Biochemist: Our target is a DUF722 domain-containing protein from Lactococcus lactis, possibly just one domain of it.

Target: MSDKTDKLIEEYISGILDIKIKYRERELSLEGNNLSKDTILQMLKIRKDLFDDLMNMIKGQPIERIIISRFLYHLTWLEVGERLCLEESTARKKYYQFKKIVNEIFKKI

Starting minibinder, 93 residues: EEVADVIIEWLEGLVDLIPKLIRKRRRRRAAADDDDDDDDDDDEAAVAKIKSELEKLESGDYGSDDELIAAIKKVLRGIKRLLFKLLRRDIRD

Here is the predicted structure of the unmutated complex.
Amino acid sequence: MSDKTDKLIEEYISGILDIKIKYRERELSLEGNNLSKDTILQMLKIRKDLFDDLMNMIKGQPIERIIISRFLYHLTWLEVGERLCLEESTARKKYYQFKKIVNEIFKKI
Amino acid sequence: EEVADVIIEWLEGLVDLIPKLIRKRRRRRAAADDDDDDDDDDDEAAVAKIKSELEKLESGDYGSDDELIAAIKKVLRGIKRLLFKLLRRDIRD
């Protein structure tokens, strides 16, 4: 059930990505390293920036609420359907469509 | 250097997604008998420009690592603008 793309979305929604960025920044600063030259940090920041744009693109659409319900509130697909007044199959289909976009953007990372 | 090489390789893959979205939109518009074609030519020109900028990054013609990273971020902003323009159209449809 959890594949790479699901984990990327969850990591962003849960705030773990923000924590990883802050932790890496602190680690590099303590070592006296140049933040702009660290591949790990720069790729995390790029991922954050792209996810921010993705979420802005879907703001106010049903898919936004579906993603938040699934990954922030950990609702089952049945519970998502009940909470949002959607058929479970409709909610899954909207998520699958979004997931394909995320996968295409990040598949070579 | 090695940091830039990793990022540039990823940018190449991201740029390759854009022509696929342009072709997908053309197929949808053809099926809908929509005659609004002007954006497609502009989008293809924008892709060609982005690819040209990406080739300049690959040449390694920069005075410092900081200059190269800044140039990479500029190319990424251009890629994002076009990519999300196309994605917003795709989602609205």

What is the site like?

Structural biologist: It is mostly helical. The target's hydrophobic Met43, Ile46, Leu50, Met57, Ile101 and Ile105 lie alongside its charged Lys37, Asp49, Asp53 and Glu104, facing the binder's first and third helices. All the structures and binding outcomes here come from computation rather than measurement.

Biochemist: The first trial changes the binder's third helix with Leu76Phe + Leu87Phe. What happens?

Structural biologist: Leu76 grazes target Ile46, and Leu87 rests against target Met57 and Ile101. The modelled interaction gets weaker. Phe76 reaches target Leu50 and Phe87 adds target Ile105, while a like-charge pairing of binder Lys24 with target Lys100 replaces that of binder Lys20 with target Lys107. One or both rings may fit awkwardly despite the extra contact, so the starting design stays.

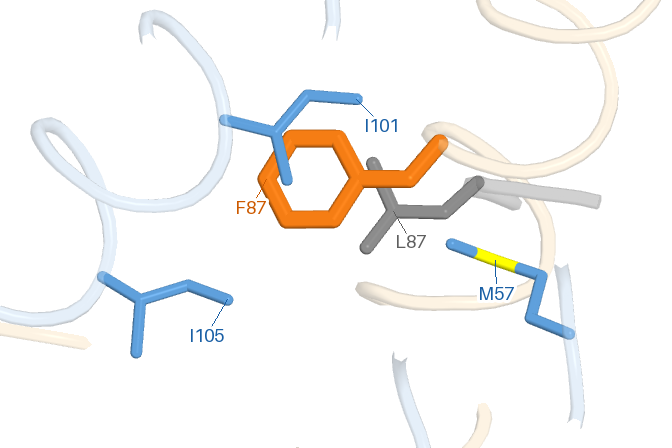
Leu87Phe beside target Met57, Ile101 and Ile105, with the old side chain gray, the new one orange and target residues blue. In every panel, a dashed line is a polar contact in that particular model; the text counts only contacts that most of the models share.

Biochemist: What about Leu17Tyr + Lys80Arg?

Structural biologist: Leu17, in the first helix, touches target Glu104 and Ile105. Lys80, in the third, meets target Leu50 and forms salt bridges with target Asp49 and Asp53. The pair is predicted to improve binding and is carried forward. Those contacts persist, and Arg80 also lies against Asp49. Its broad guanidinium group may suit the neighboring carboxylates, though the tyrosine could contribute too.

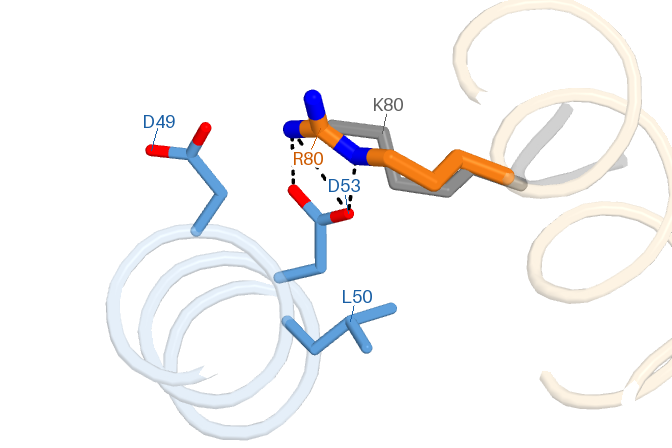
Lys80Arg with target Asp49, Leu50 and Asp53.

Biochemist: On that background, how does Leu14Ser + Arg88Lys do?

Structural biologist: Leu14 in the first helix contacts target Ile105, and Arg88 in the third contacts target Met57. The calculation strongly disfavors the variant and cannot place it reliably, so its contacts are unknown. Small, polar serine may leave a hydrophobic patch uncovered, but the lysine could also matter.

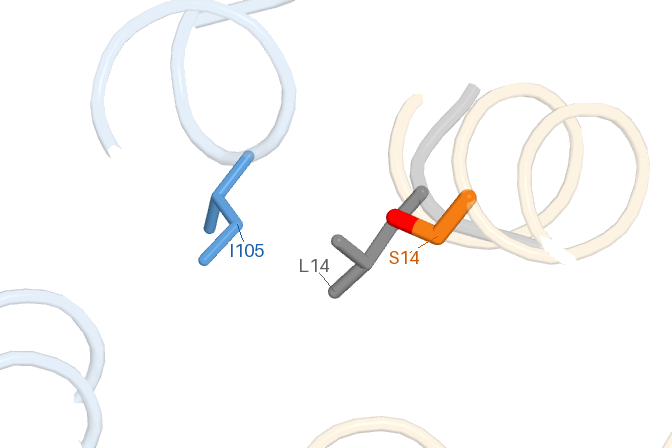
Leu14Ser next to target Ile105.

Biochemist: And Asp65Glu + Leu83Tyr, both in the third helix?

Structural biologist: Asp65 makes a salt bridge with target Lys37, and Leu83 leans on target Ile105. This comes out far behind in the prediction, with no dependable arrangement of the complex. Tyrosine may be too bulky there, or the longer glutamate may misalign the bridge.

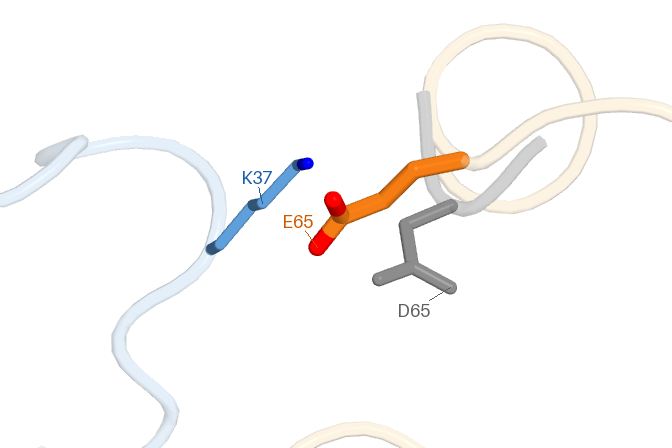
Asp65Glu overlaid on the earlier pose, near target Lys37.

Biochemist: What does Leu87Ala + Arg88Tyr do?

Structural biologist: Both original residues touch target Met57, and Leu87 also reaches target Ile101. The edits are predicted to destabilize the complex greatly, leaving the binder's position uncertain. Alanine removes most of leucine's hydrophobic surface, and a ring next door may be no substitute.

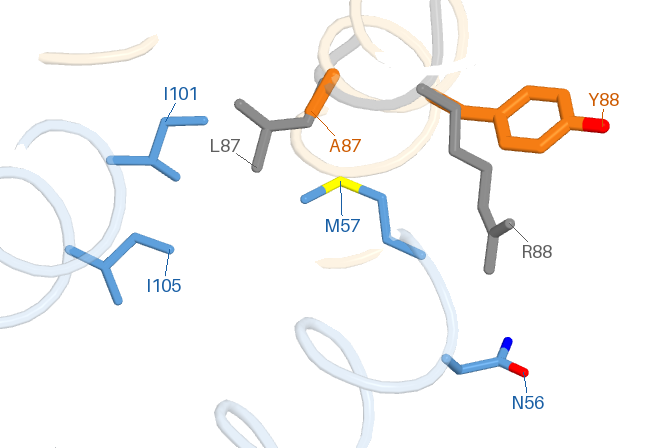
Leu87Ala + Arg88Tyr overlaid on the earlier pose, with target Met57, Ile101 and Ile105.

Biochemist: How about Leu14Tyr + Phe84Ile?

Structural biologist: Leu14 meets target Ile105, while Phe84, in the third helix, spreads across the target's Asp53, Leu54 and Met57. The modelled interaction gets much weaker, and no trustworthy placement emerges. Isoleucine may not span what the flat ring covers, while tyrosine may crowd leucine's space.

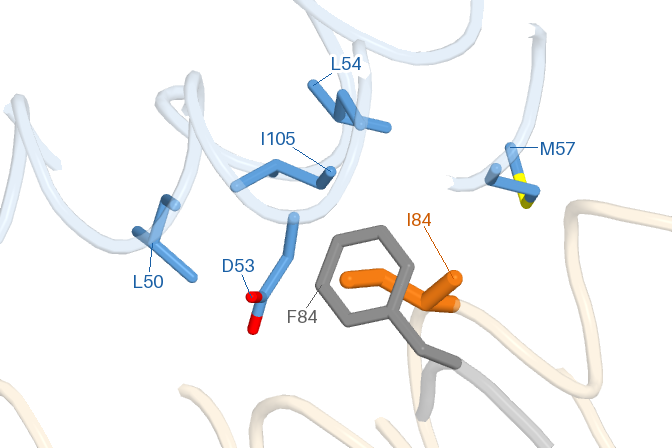
Phe84Ile among target Leu50, Asp53, Leu54, Met57 and Ile105.

Biochemist: And with Leu14Tyr + Arg80Met?

Structural biologist: Leu14 again starts against target Ile105, and Arg80 bridges to target Asp49 and Asp53. This pair is predicted to impair binding severely, with no reliable structure to inspect. Neutral methionine cannot form salt bridges, but Tyr14, shared with the previous trial, is also suspect.

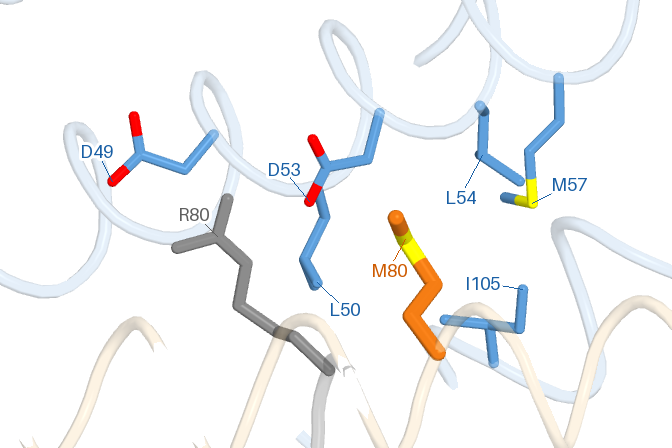
Arg80Met facing target Asp49, Leu50 and Asp53.

Biochemist: What comes of Tyr17Phe + Arg88Met?

Structural biologist: Tyr17 lies along target Glu104 and Ile105, and Arg88 along target Met57. The variant falls far behind in the prediction, its docking unresolved. It loses a hydroxyl and a positive charge, but the earlier contacts don't explain so large an effect.

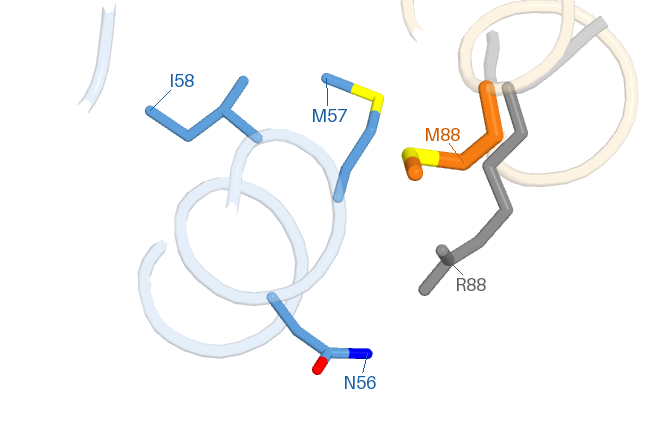
Arg88Met overlaid on the earlier pose, beside target Asn56, Met57 and Ile58.

Biochemist: How does Arg80Ile + Ile91Tyr compare?

Structural biologist: Arg80 pairs with target Asp49 and Asp53, and Ile91, late in the third helix, touches target Met57. The combination is heavily disfavored by the calculation, which settles on no convincing complex. Losing the salt bridges is a plausible cause, although the larger residue at 91 may also fit poorly.

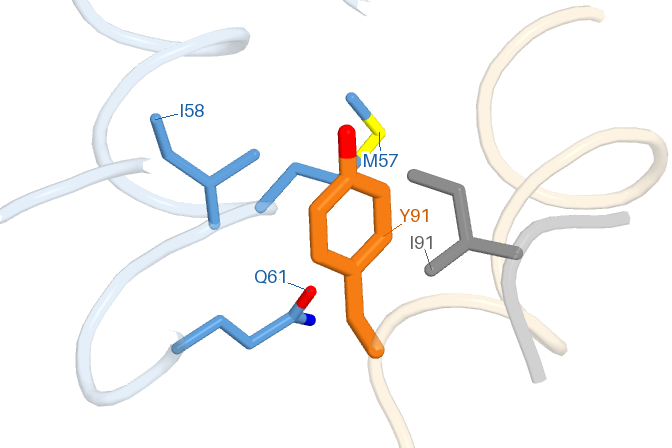
Ile91Tyr overlaid on the earlier pose, near target Met57, Ile58 and Gln61.

Biochemist: What about Tyr17Met + Phe84His?

Structural biologist: Tyr17 covers the target's Glu104 and Ile105, and Phe84 the target's Asp53, Leu54 and Met57. The modelled interaction becomes far weaker, and new contacts can't be assigned. Histidine is smaller and more polar than phenylalanine, so it may suit that largely nonpolar patch less well. Its effect can't be separated from the methionine's.

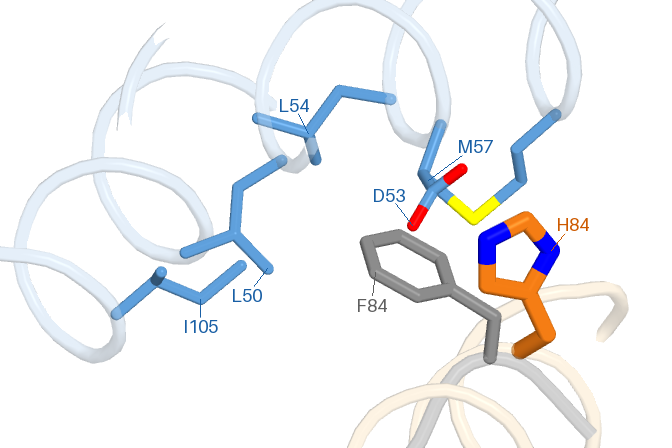
Phe84His overlaid on the earlier pose, with target Asp53, Leu54 and Met57.

Biochemist: And Leu87Lys + Arg88Lys?

Structural biologist: Leu87 sits against target Met57 and Ile101, with Arg88 also on Met57. These edits are predicted to destabilize the complex sharply, and its geometry is uncertain. Burying lysine's charge against hydrophobic residues would be costly. Still, every variant at 88 fares badly, always with another edit, so I can't blame position 87 alone.

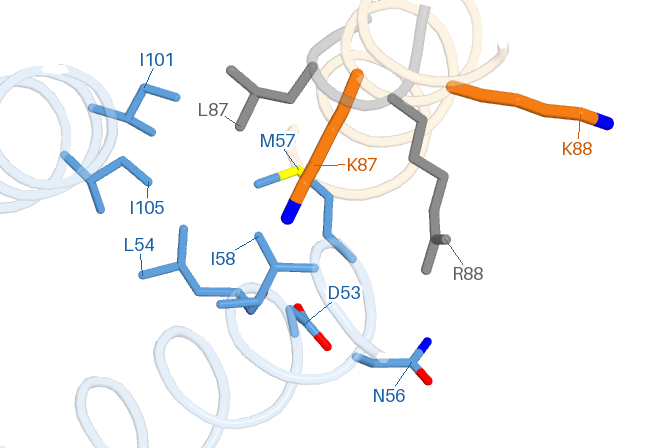
Leu87Lys + Arg88Lys overlaid on the earlier pose, around target Met57, Ile101 and Ile105.

Biochemist: What happens with Asp65Arg + Arg80Glu?

Structural biologist: Asp65 complements the charge of target Lys37, as Arg80 does for target Asp49 and Asp53. The variant comes out behind in the prediction. Arg65 has no consistent partner, and Glu80 touches target Leu50 but brings its negative charge close to Asp53. The first helix's contacts shift too, with binder Trp10 leaving target Met43 and Phe106. Trading attraction for repulsion probably explains much of the decline.

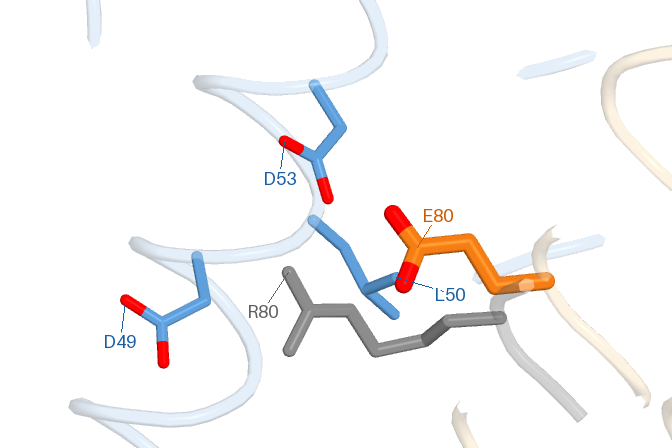
Arg80Glu beside target Asp49, Leu50 and Asp53.

Biochemist: How does Trp10Val fare?

Structural biologist: Trp10, in the first helix, contacts the target's Met43, Ile46, Phe106 and Ile109. The modelled interaction gets much stronger, making this the best design so far. Val10 keeps Met43 and Ile109, while binder Val3, Ile7 and Phe84 gain contact with target Gln42, Ile46 and Ile105, respectively. This edit stands alone, so it earns the credit. I infer that removing the bulky indole lets both helices settle more snugly.

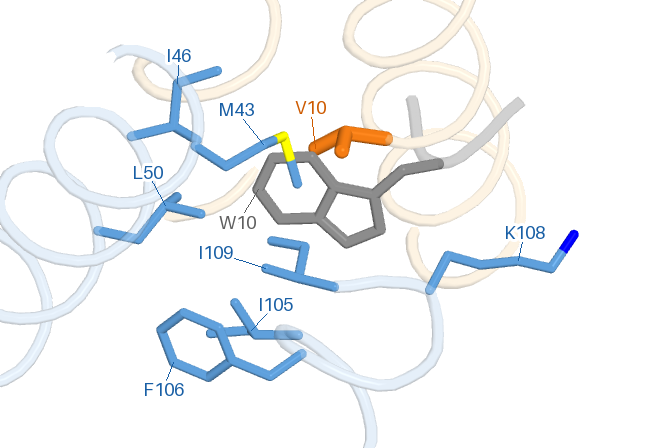
Trp10Val among target Met43, Ile46, Phe106 and Ile109.

Biochemist: With Val10 kept, what does Arg80Met + Leu83Thr do?

Structural biologist: Arg80 still bridges to target Asp49 and Asp53, and Leu83 touches target Ile105. The pair is predicted to impair binding greatly, with no credible placement. Methionine removes the charge, and threonine offers less hydrophobic surface, so either or both could be responsible.

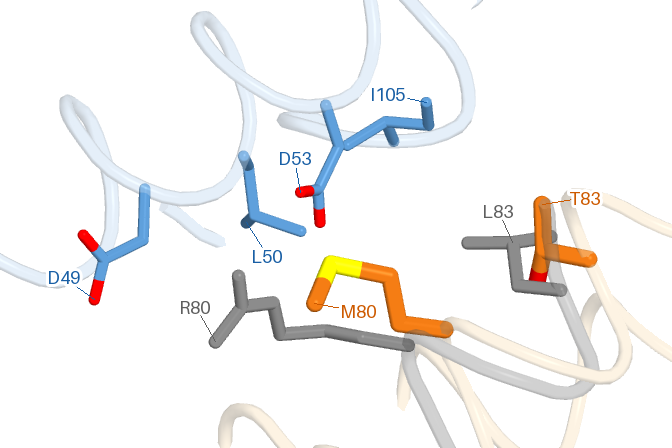
Arg80Met + Leu83Thr overlaid on the earlier pose, with target Asp49, Leu50, Asp53 and Ile105.

Biochemist: What about Ile69Leu + Leu76Phe in the third helix?

Structural biologist: Ile69 only brushes target Ser36 and Lys37, and Leu76 now rests on target Ile46. The pair is favored by the calculation, and both edits are kept. Leu69 settles against Ser36, while Phe76 spans target Ile46, Asp49 and Leu50, plausibly filling that surface better. Phe76 also appears in the disfavored first trial, so the difference may lie in its partner edit or the changed background.

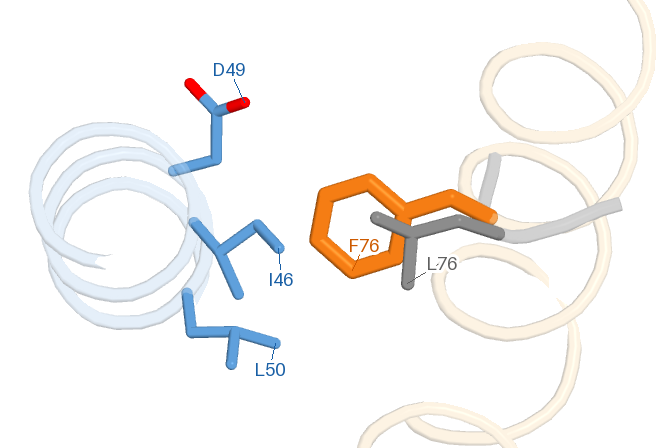
Leu76Phe against target Ile46, Asp49 and Leu50.

Biochemist: And Glu2Ser + Gly13Ser in the first helix?

Structural biologist: Glu2 has no lasting contact with the target, and Gly13 just skims target Lys108. Predicted binding is essentially unchanged, so neither edit is retained. Ser2 remains unengaged, and Ser13 now rests against Lys108. A small contact with a flexible lysine probably adds little.

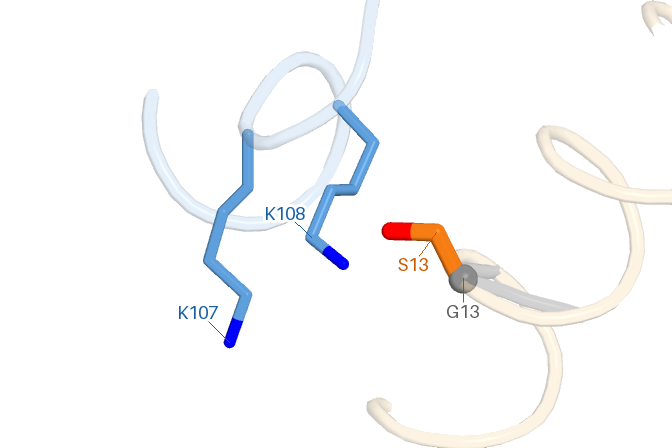
Gly13Ser near target Lys107 and Lys108.

Biochemist: What does Leu54Ser do in the binder's second helix?

Structural biologist: That leucine has no regular partner on the target. The edit is predicted to destabilize the complex and is dropped. Serine has no partner either, yet binder Ile7 and Leu14 lose target Ile46 and Leu50, respectively, and binder Asp65 loses its bridge to target Lys37. Meanwhile binder Glu9 gains target Lys108, and binder Arg80 gains target Leu50. The leucine may support the fold that positions the interface helices.

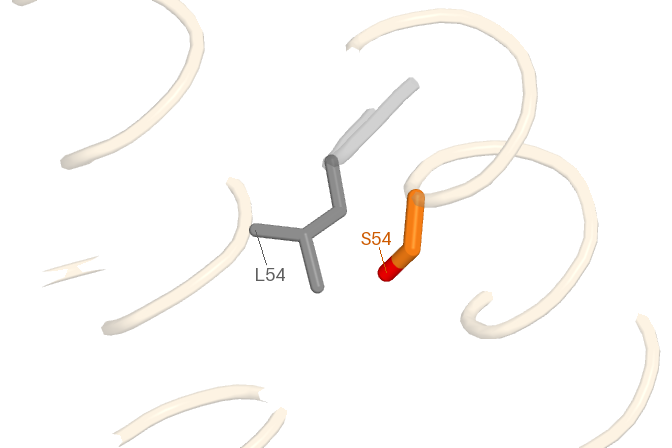
Leu54Ser in the binder, with no target residue close enough to draw.

Biochemist: And Glu1Lys?

Structural biologist: Glu1 sits in a loop at the binder's tip, without a persistent target contact. The variant comes out about level in the prediction and isn't adopted. Lys1 is likewise unengaged, which probably explains why reversing the charge matters so little.

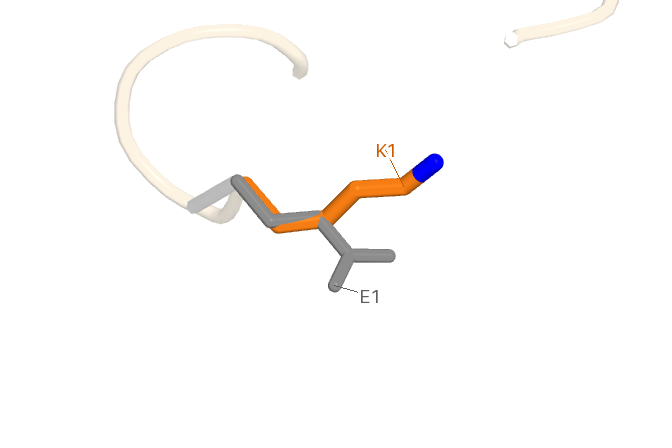
Glu1Lys in the binder, with no target residue near enough to show.

Biochemist: Which design is best overall?

Structural biologist: The one carrying Trp10Val + Leu17Tyr + Ile69Leu + Leu76Phe + Lys80Arg. It comes out far ahead of the start in the prediction, with a confidently modelled interface.

Final design: EEVADVIIEVLEGLVDYIPKLIRKRRRRRAAADDDDDDDDDDDEAAVAKIKSELEKLESGDYGSDDELLAAIKKVFRGIRRLLFKLLRRDIRD

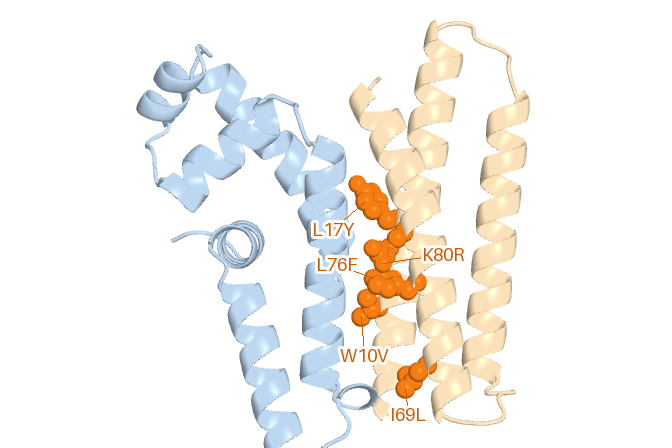
The whole final complex, with the target pale blue, the binder pale orange and side chains that differ from the start as orange spheres.

Biochemist: So what does this target want from a binder?

Structural biologist: The predictions favor well-fitted hydrophobic side chains bordered by complementary charges. The clearest preference is compact valine over tryptophan at binder position 10, facing target Met43 and Ile109. The favored design sets binder Leu14, Tyr17 and Leu83 around target Ile105, and binder Phe76 across target Ile46 and Leu50. Binder Phe84, Leu87, Arg88 and Ile91 gather around target Met57. For charge, the predictions favor a positive residue at binder position 80, opposite target Asp49 and Asp53, and aspartate at binder position 65, opposite target Lys37.

They argue against removing or reversing those charges, putting polar or bulkier residues at binder positions 14, 83 and 87, shrinking Leu87, or replacing Phe84 or Arg88. Those warnings come from paired edits, so each position's share remains uncertain. Away from the interface, they favor keeping the binder's own Leu54 over a small polar residue, probably because it supports the helices that meet the target.